# Substitutions in a nanobody modeled against a bacterial winged helix protein

The target was a bacterial winged helix DNA-binding domain-containing protein.

Target sequence: MIIPDDIDPVIHERVRLLIIATLALVPEMSFNELKSTLSLTDGNLSGHSRKLEDAGYIEIEKSFQGRRPHTVLRLTKKGRLAYQRHLEMLRTIVERAEEMQE

Starting nanobody, numbered sequentially along the chain: QVQLVETGGGLVQAGGSLRLSCAASGNIRSLDAIGWYRQAPGKQRELVAAIIFRDLLVYADSVQGRFTISRDNAKNAVYLQMNSLTPEDTAVYFCNAKAFDPRRGFELTSYWGQGTQVTVSS

This is the structural model for those sequences.
């Protein structure tokens, strides 16, 4: 099996892959909803979200609902395309592994 | 093309259970995601539960621990077991599948079922 050279290391990390895959299901998700959905700690979600934001794959919008801070995450166009390319890459790896069966 | 048909909705009393089924015309193993969304009157459609890839399970916070999504590849079906139902779970439930179609560029295509009504009475 040959692993393609351009596997995206930002997306390939387990937690970040889960974050992107979850955000691809919805237009947006609050930080607290995403944390609960994926059973992550504040620090874990915050650290991975920063790496995704630095890569341009998500947007983080901070606002207020009344007096309470409210943080929302969205998958960007760049992130959605990178995610779709990553999925296509994984299928290619599976297809090549199947072709090498004798 | 993928066609999805939901069954199993109905009227149930609070605290009760229902099991929804989604039958697919395409091979569900080749889908990038398959799952359930719901829409209550006057509200936006929201994610309930999904299977991403083959076995990554995602649940909305509001249903975590009460609902279970599962798949039967032999029957080409996805199920939603709904326990401890409350009136706030009342909605039309939709099956959704996401699949990559290279001929349509890089965007994942969504396929929707017609929906099945779930009504939880107090």
């Amino acid at each position: 099996m040959i692993i393609p050279d351009d596997i995206d290391p930002v997306i390939h990390e387990r937690v970040r892959l889960l974050i992107i895959a979850t955000l691809a299901l919805v237009p947006e998700m609050s930080f607290n909803e995403l944390k609960s959905t994926l059973s992550l700690t504040d620090g874990n979600l915050s650290g991975h979200s920063r790496k995704l934001e630095d890569a341009g794959y998500i947007e983080i919008e901070k606002s207020f609902q009344g007096r309470r801070p409210h943080t929302v995450l969205r998958l960007t166009k760049k992130g959605r395309l990178a995610y779709q390319r990553h999925l296509e890459m994984l299928r290619t790896i599976v297809e090549r592994a199947e072709e090498m069966q004798e | 093309q993928v066609q999805l048909v939901e069954t199993g909705g109905g009227l149930v009393q609070a605290g009760g259970s229902l099991r929804l089924s989604c039958a697919a015309s395409g091979n569900i193993r080749s889908l990038d995601a398959i799952g359930w969304y719901r829409q209550a009157p006057g509200k936006q459609r929201e994610l309930v539960a999904a299977i991403i890839f083959r076995d990554l399970l995602v649940y909305a916070d509001s249903v975590q621990g009460r609902f279970t999504i599962s798949r039967d590849n032999a029957k080409n079906a996805v199920y939603l077991q709904m326990n401890s139902l409350t009136p706030e779970d009342t909605a039309v439930y939709f099956c959704n599948a996401k699949a990559f179609d290279p001929r349509r560029g890089f965007e994942l295509t969504s396929y929707w079922g017609q929906g099945t009504q779930v009504t939880v009475s107090s």

All structures and binding outcomes below were computed, and none was measured.

## 1. A50R

Ala50, in the nanobody's CDR2, lay just within reach of target Leu25. When A50R was modeled, the complex was strongly destabilized. No reliable binding pose emerged, probably because a long, charged side chain could not fit against this hydrophobic residue.

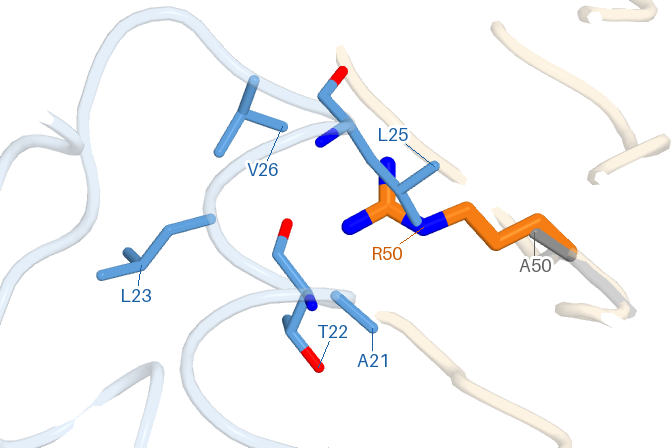
A50R overlaid on the earlier pose near target Ala21 to Val26, with the old side chain gray, the new one orange and target residues blue. Dashes in these pictures mark polar contacts in a single prediction; the text counts only contacts that most of the models share.

## 2. F106Y

In CDR3, Phe106 packed against target Leu81, Gln84 and Arg85, and its backbone hydrogen-bonded to Gln84. F106Y was predicted to leave binding about the same, and was not retained. Tyrosine kept only the Leu81 contact and the hydrogen bond, suggesting that the other ring contacts contributed little.

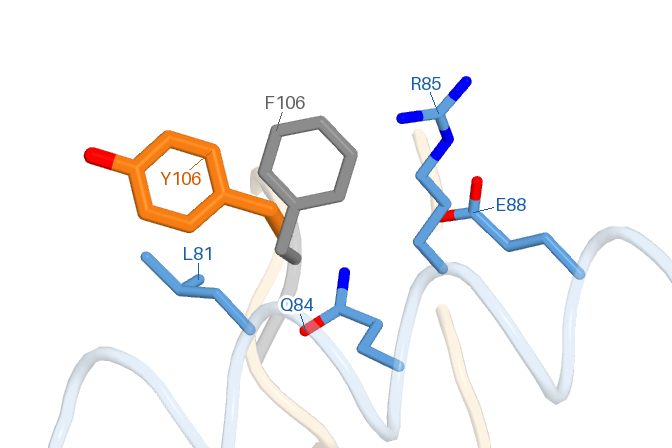
F106Y with target Leu81, Gln84, Arg85 and Glu88.

## 3. Y59E

Tyr59 of CDR2 formed a backbone hydrogen bond to target Thr37. Benchmarked against the current lead, still the starting design, Y59E ranked about equally for predicted binding and was set aside. Glutamate only grazed Thr37, and nanobody Glu107 lost its bond to target Gln84, but small packing gains elsewhere may have compensated.

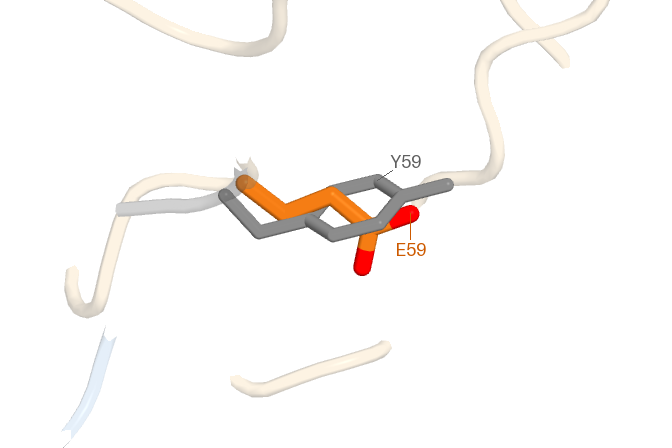
Y59E, with no target residue close enough to be drawn.

## 4. F53L

Phe53 of CDR2 rested against Leu17, Tyr83 and Leu87, contributed by two target helices. Checked in silico, F53L looked like an upgrade, and it became the current lead. Leucine contacted Leu17 and Ala21, while nanobody Ala50 now packed against Leu25. The smaller hydrophobic side chain may have let the loop sit closer.

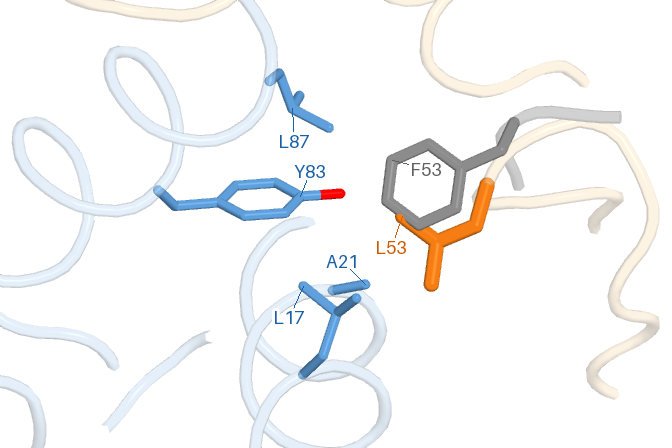
F53L with target Leu17, Ala21, Tyr83 and Leu87.

## 5. L53D

L53D placed aspartate where leucine had met target Leu17 and Ala21. For predicted binding, it was very harmful. The variant had no dependable pose, consistent with the cost of burying a carboxylate among nonpolar side chains.

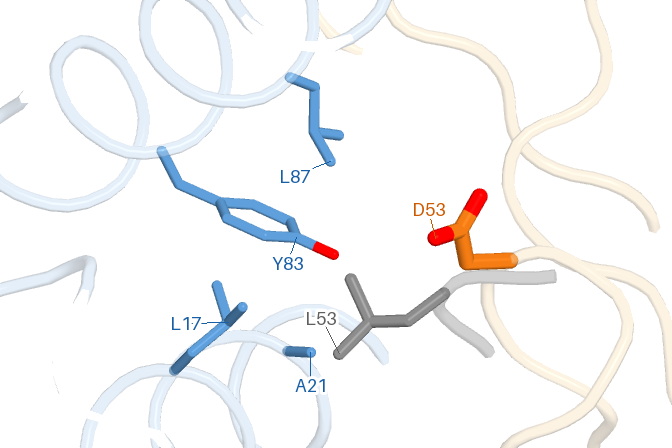
L53D overlaid on the earlier pose, with target Leu17, Ala21, Tyr83 and Leu87.

## 6. F106G

In the current lead, Phe106 held the target only through its backbone hydrogen bond to Gln84. When F106G was modeled, the complex was stabilized, making F53L/F106G the current lead. Glycine merely brushed Gln84, so contacts did not explain the gain; greater backbone freedom was one possibility.

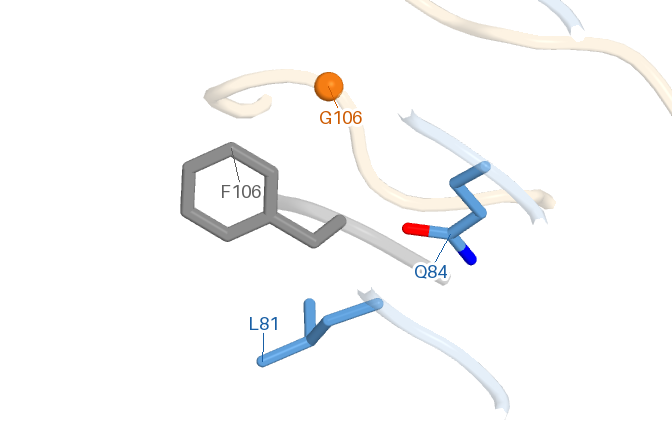
F106G with target Leu81 and Gln84.

## 7. D32S

Asp32 of CDR1 packed against target Leu87 and formed a salt bridge with Arg91. Adding D32S was expected to weaken binding. Serine scarcely reached Leu87 and could not pair with Arg91, and either loss could have been responsible.

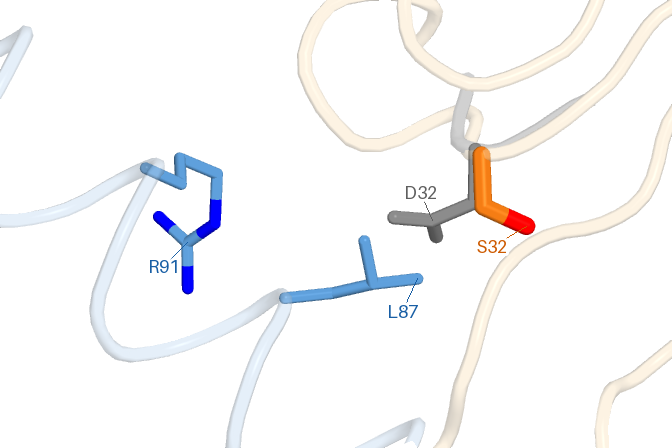
D32S with target Leu87 and Arg91.

## 8. I52L

Ile52 of CDR2 lay against Ala21 and Leu25, one turn apart on a target helix. Against the current lead, I52L ranked lower for predicted binding. Leucine kept both contacts, but nanobody Ala50 lost its packing on Leu25, suggesting that the altered branching disturbed a close fit.

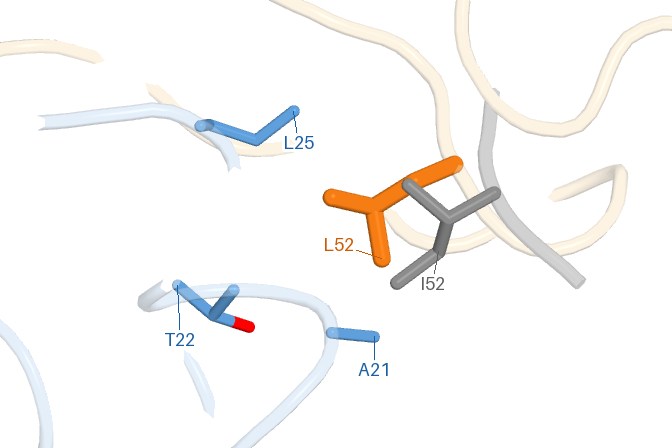
I52L with target Ala21, Thr22 and Leu25.

## 9. D32N

D32N substituted an amide for the carboxylate of Asp32, which lay by target Leu87 and paired with Arg91. In silico, it looked like a downgrade. Asparagine preserved the Leu87 contact, joined there by nanobody Phe100, but lacked the salt bridge. Together with D32S, this pointed to the charge as the useful feature.

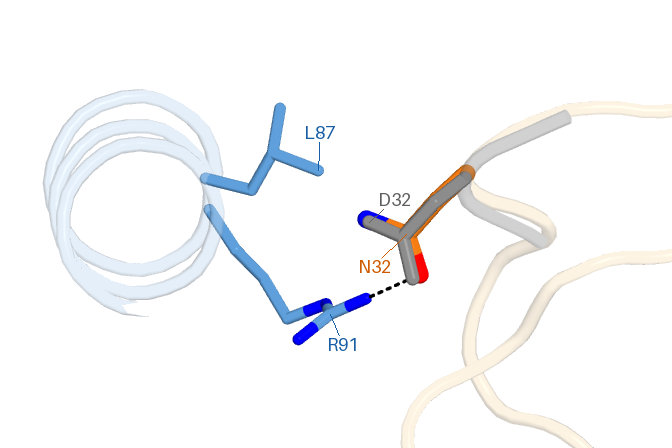
D32N with target Leu87 and Arg91.

## 10. A50V

A50V enlarged Ala50, which packed against target Leu25 in the current lead. The substitution was severely detrimental to predicted binding, and no credible pose was found. Since both valine and arginine were poorly tolerated, space here was probably too limited even for a modest hydrophobic enlargement.

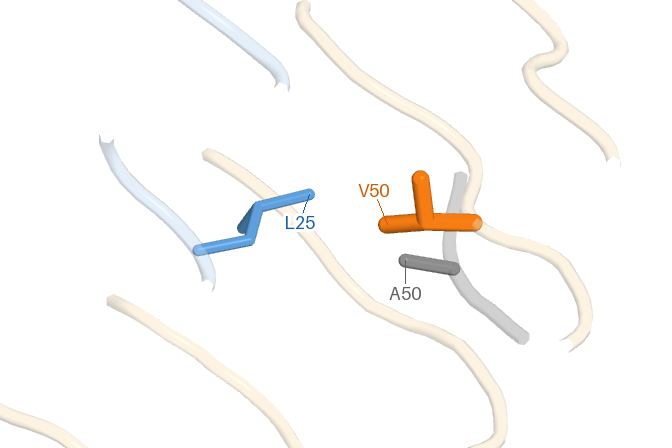
A50V with target Leu25.

## 11. K98Y

Lys98 of CDR3 also packed against target Leu25. When K98Y was modeled, the complex was greatly destabilized. Tyrosine made only glancing contact with Ala24 and Leu25; its rigid ring presumably could not follow the path of lysine's flexible chain.

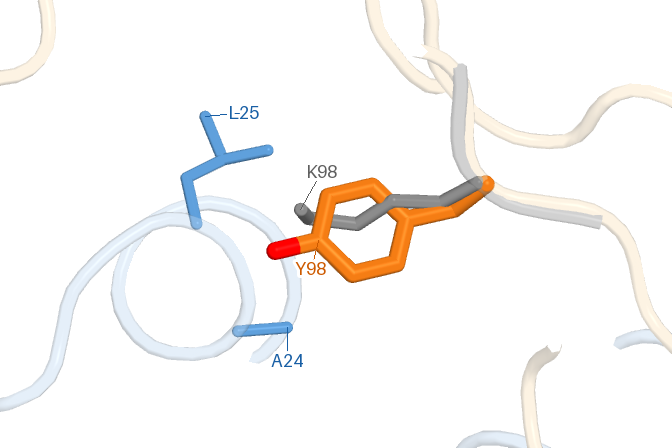
K98Y with target Ala24 and Leu25.

## 12. L53E

L53E introduced glutamate at the leucine contacting target Leu17 and Ala21. It was predicted to make binding much weaker. As with aspartate, no trustworthy pose resulted, so an extra methylene apparently did not relieve the cost of burying charge.

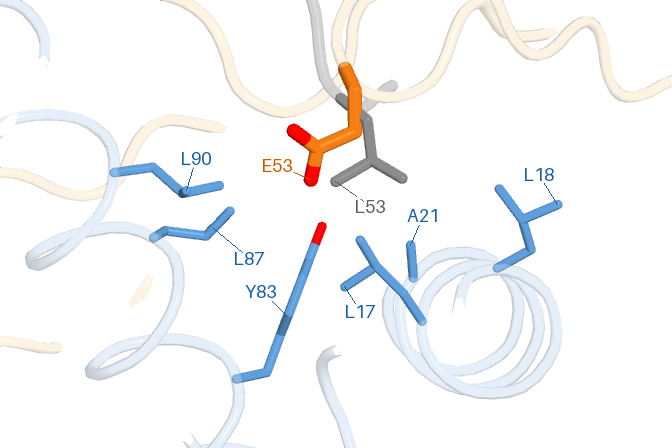
L53E with target Leu17, Leu18, Ala21, Tyr83, Leu87 and Leu90.

## 13. L53Y

L53Y returned an aromatic ring to position 53, where leucine touched target Leu17 and Ala21. The variant ranked far below the current lead for predicted binding. Tyrosine packed against Leu18 and Ala21 and hydrogen-bonded to Tyr83, but nanobody Asp32, Ala50 and Asp61 each lost a contact. Because phenylalanine had been tolerated, the hydroxyl may have forced the binder out of position.

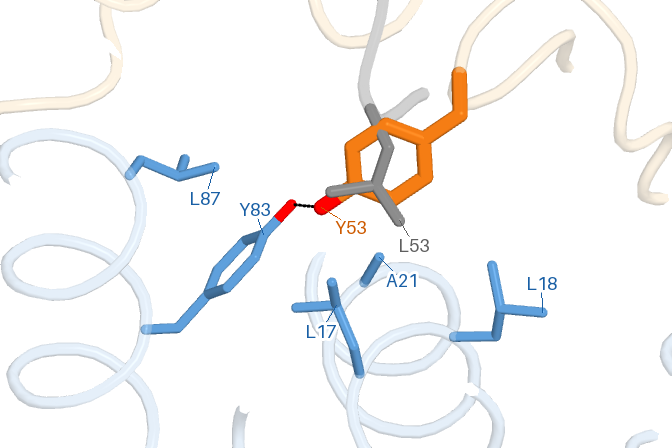
L53Y with target Leu17, Leu18, Ala21, Tyr83 and Leu87.

## 14. G106D

Gly106 of CDR3 made only slight contact with target Gln84. Checked computationally, G106D appeared to be a downgrade. Aspartate packed against Leu81 and nanobody Arg29 gained a salt bridge to target Glu98, while framework Leu47 lost target Val26. These mixed changes gave no clear explanation, although the result again fitted a preference for glycine's flexibility.

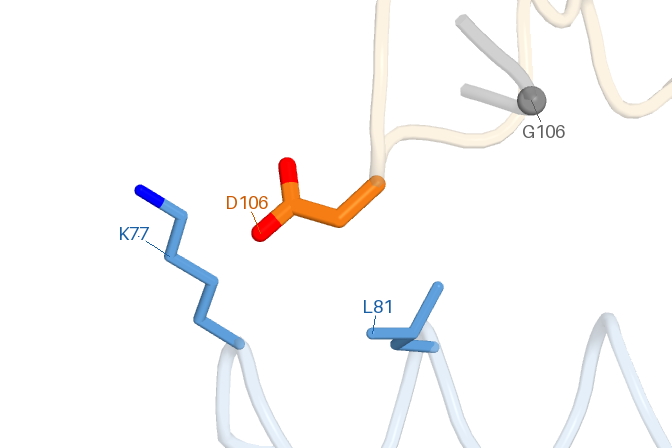
G106D near target Lys77 and Leu81, with the old binder overlaid on the new pose.

## 15. F100E

Phe100 of CDR3 lay against target Glu88 and Arg91. For predicted binding, F100E was harmful. Glutamate formed a salt bridge with Arg91 but also sat close to the negatively charged Glu88. Repulsion and the loss of the ring probably outweighed the new pairing.

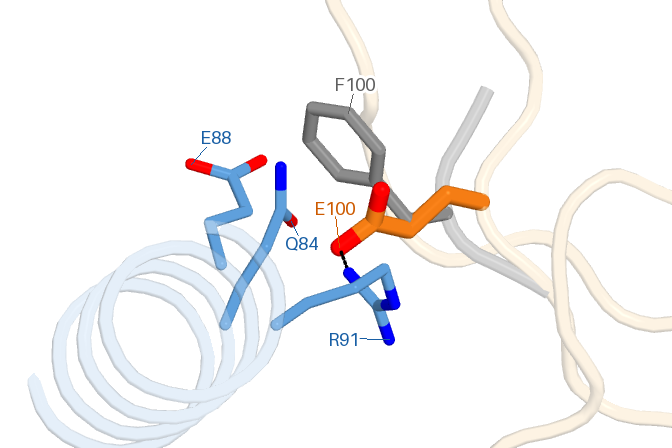
F100E with target Gln84, Glu88 and Arg91.

## 16. L53A

L53A shortened the side chain contacting target Leu17 and Ala21 to a methyl group. When it was modeled, the complex was severely destabilized and lacked a well-defined pose. Nonpolar character alone seemed insufficient without the volume to fill the site.

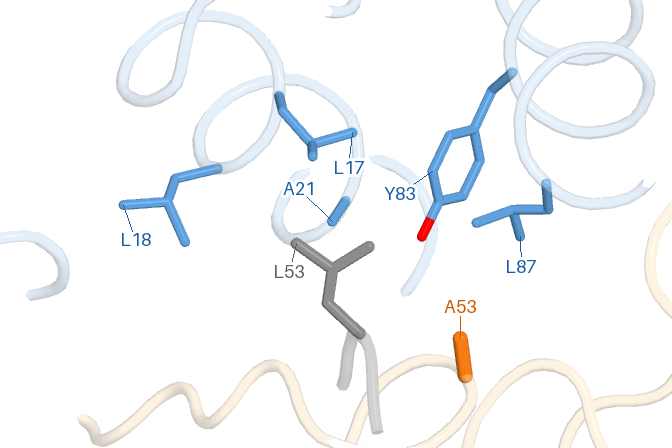
L53A with target Leu17, Leu18, Ala21, Tyr83 and Leu87.

## 17. K98I

K98I replaced the lysine lying against target Leu25 with a branched hydrophobic residue. Adding it was expected to weaken binding greatly. Isoleucine hardly reached Leu25, and nanobody Ala50 lost its packing there too. As with tyrosine, lysine's reach and flexibility may have been missed, though a role for its charge was not excluded.

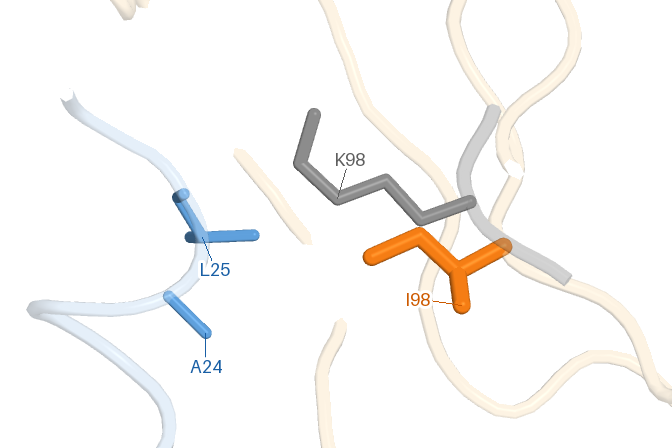
K98I with target Ala24 and Leu25.

## 18. L53R

L53R put a positive charge in place of the leucine facing target Leu17 and Ala21. Benchmarked against the current lead, it ranked far lower for predicted binding. No convincing pose was obtained, implying that this hydrophobic site rejected charge of either sign.

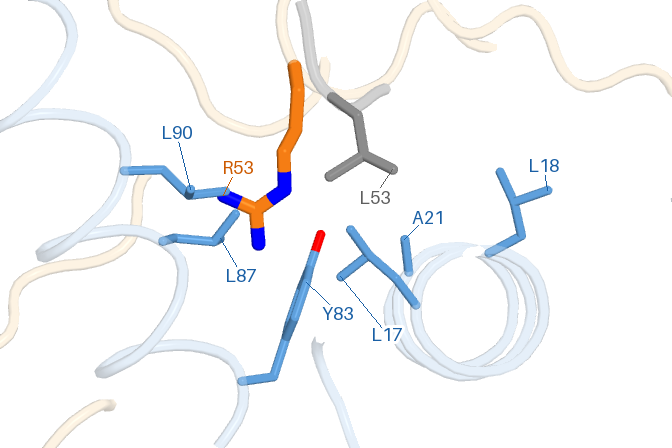
L53R overlaid on the earlier pose, with target Leu17, Leu18, Ala21, Tyr83, Leu87 and Leu90.

## 19. G105K

Gly105 of CDR3 had no consistent contact with the target. In silico, G105K looked like a large upgrade, and it became the current lead. Lysine formed a salt bridge with target Glu88, while nanobody Phe100 moved from Glu88 to Arg80 and Leu53 gained contact with Tyr83. Framework Asp61 exchanged its hydrogen bond to target Ser36 for packing. The charge pair and the accompanying rearrangement probably both contributed.

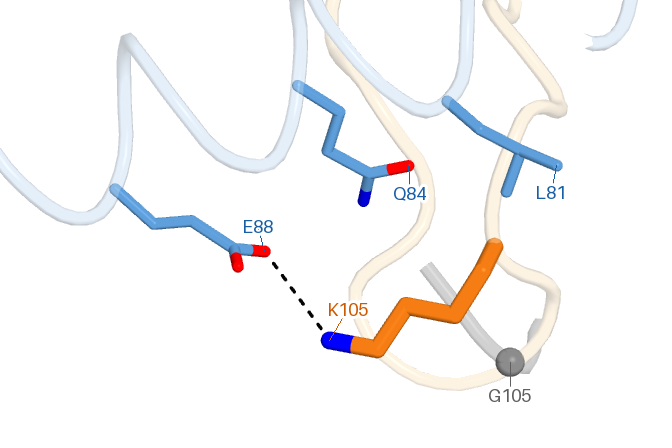
G105K near target Leu81, Gln84 and Glu88, with the old binder overlaid on the new pose.

## The best design and what the predictions favored

The best design was F53L/G105K/F106G, which had a confidently modeled interface and was predicted to bind far better than the starting nanobody.

Final sequence: QVQLVETGGGLVQAGGSLRLSCAASGNIRSLDAIGWYRQAPGKQRELVAAIILRDLLVYADSVQGRFTISRDNAKNAVYLQMNSLTPEDTAVYFCNAKAFDPRRKGELTSYWGQGTQVTVSS

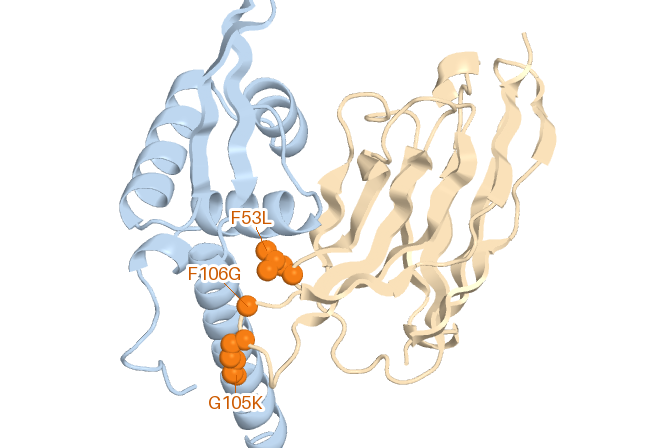
The final complex, with the target pale blue, the nanobody pale orange and side chains differing from the start as orange spheres.

The predictions favored a close hydrophobic fit along the target helix bearing Leu17, Ala21 and Leu25. Nanobody Tyr37, Leu47, Ala50, Ile52 and Lys98 surrounded Leu25, with Tyr37 also hydrogen-bonding to its backbone. Among the residues tried, this region preferred small alanine at 50, isoleucine at 52 and long, flexible lysine at 98. Position 53 was best served by a medium-sized hydrophobic side chain, leucine, reaching target Leu17, Ala21 and Tyr83.

Along the target helix bearing Arg80 to Arg91, the predictions favored lysine at 105 opposite Glu88, glycine at 106 with its backbone bonded to Arg80 and Gln84, and phenylalanine at 100 against Arg80, Tyr83, Gln84 and Leu87. Aspartate was preferred at 32, although its Arg91 salt bridge was not among the final contacts. The changes to avoid were enlargement at 50, branched or aromatic replacements at 98, charged, very small or hydroxyl-bearing aromatic residues at 53, and acidic residues at 100 or 106.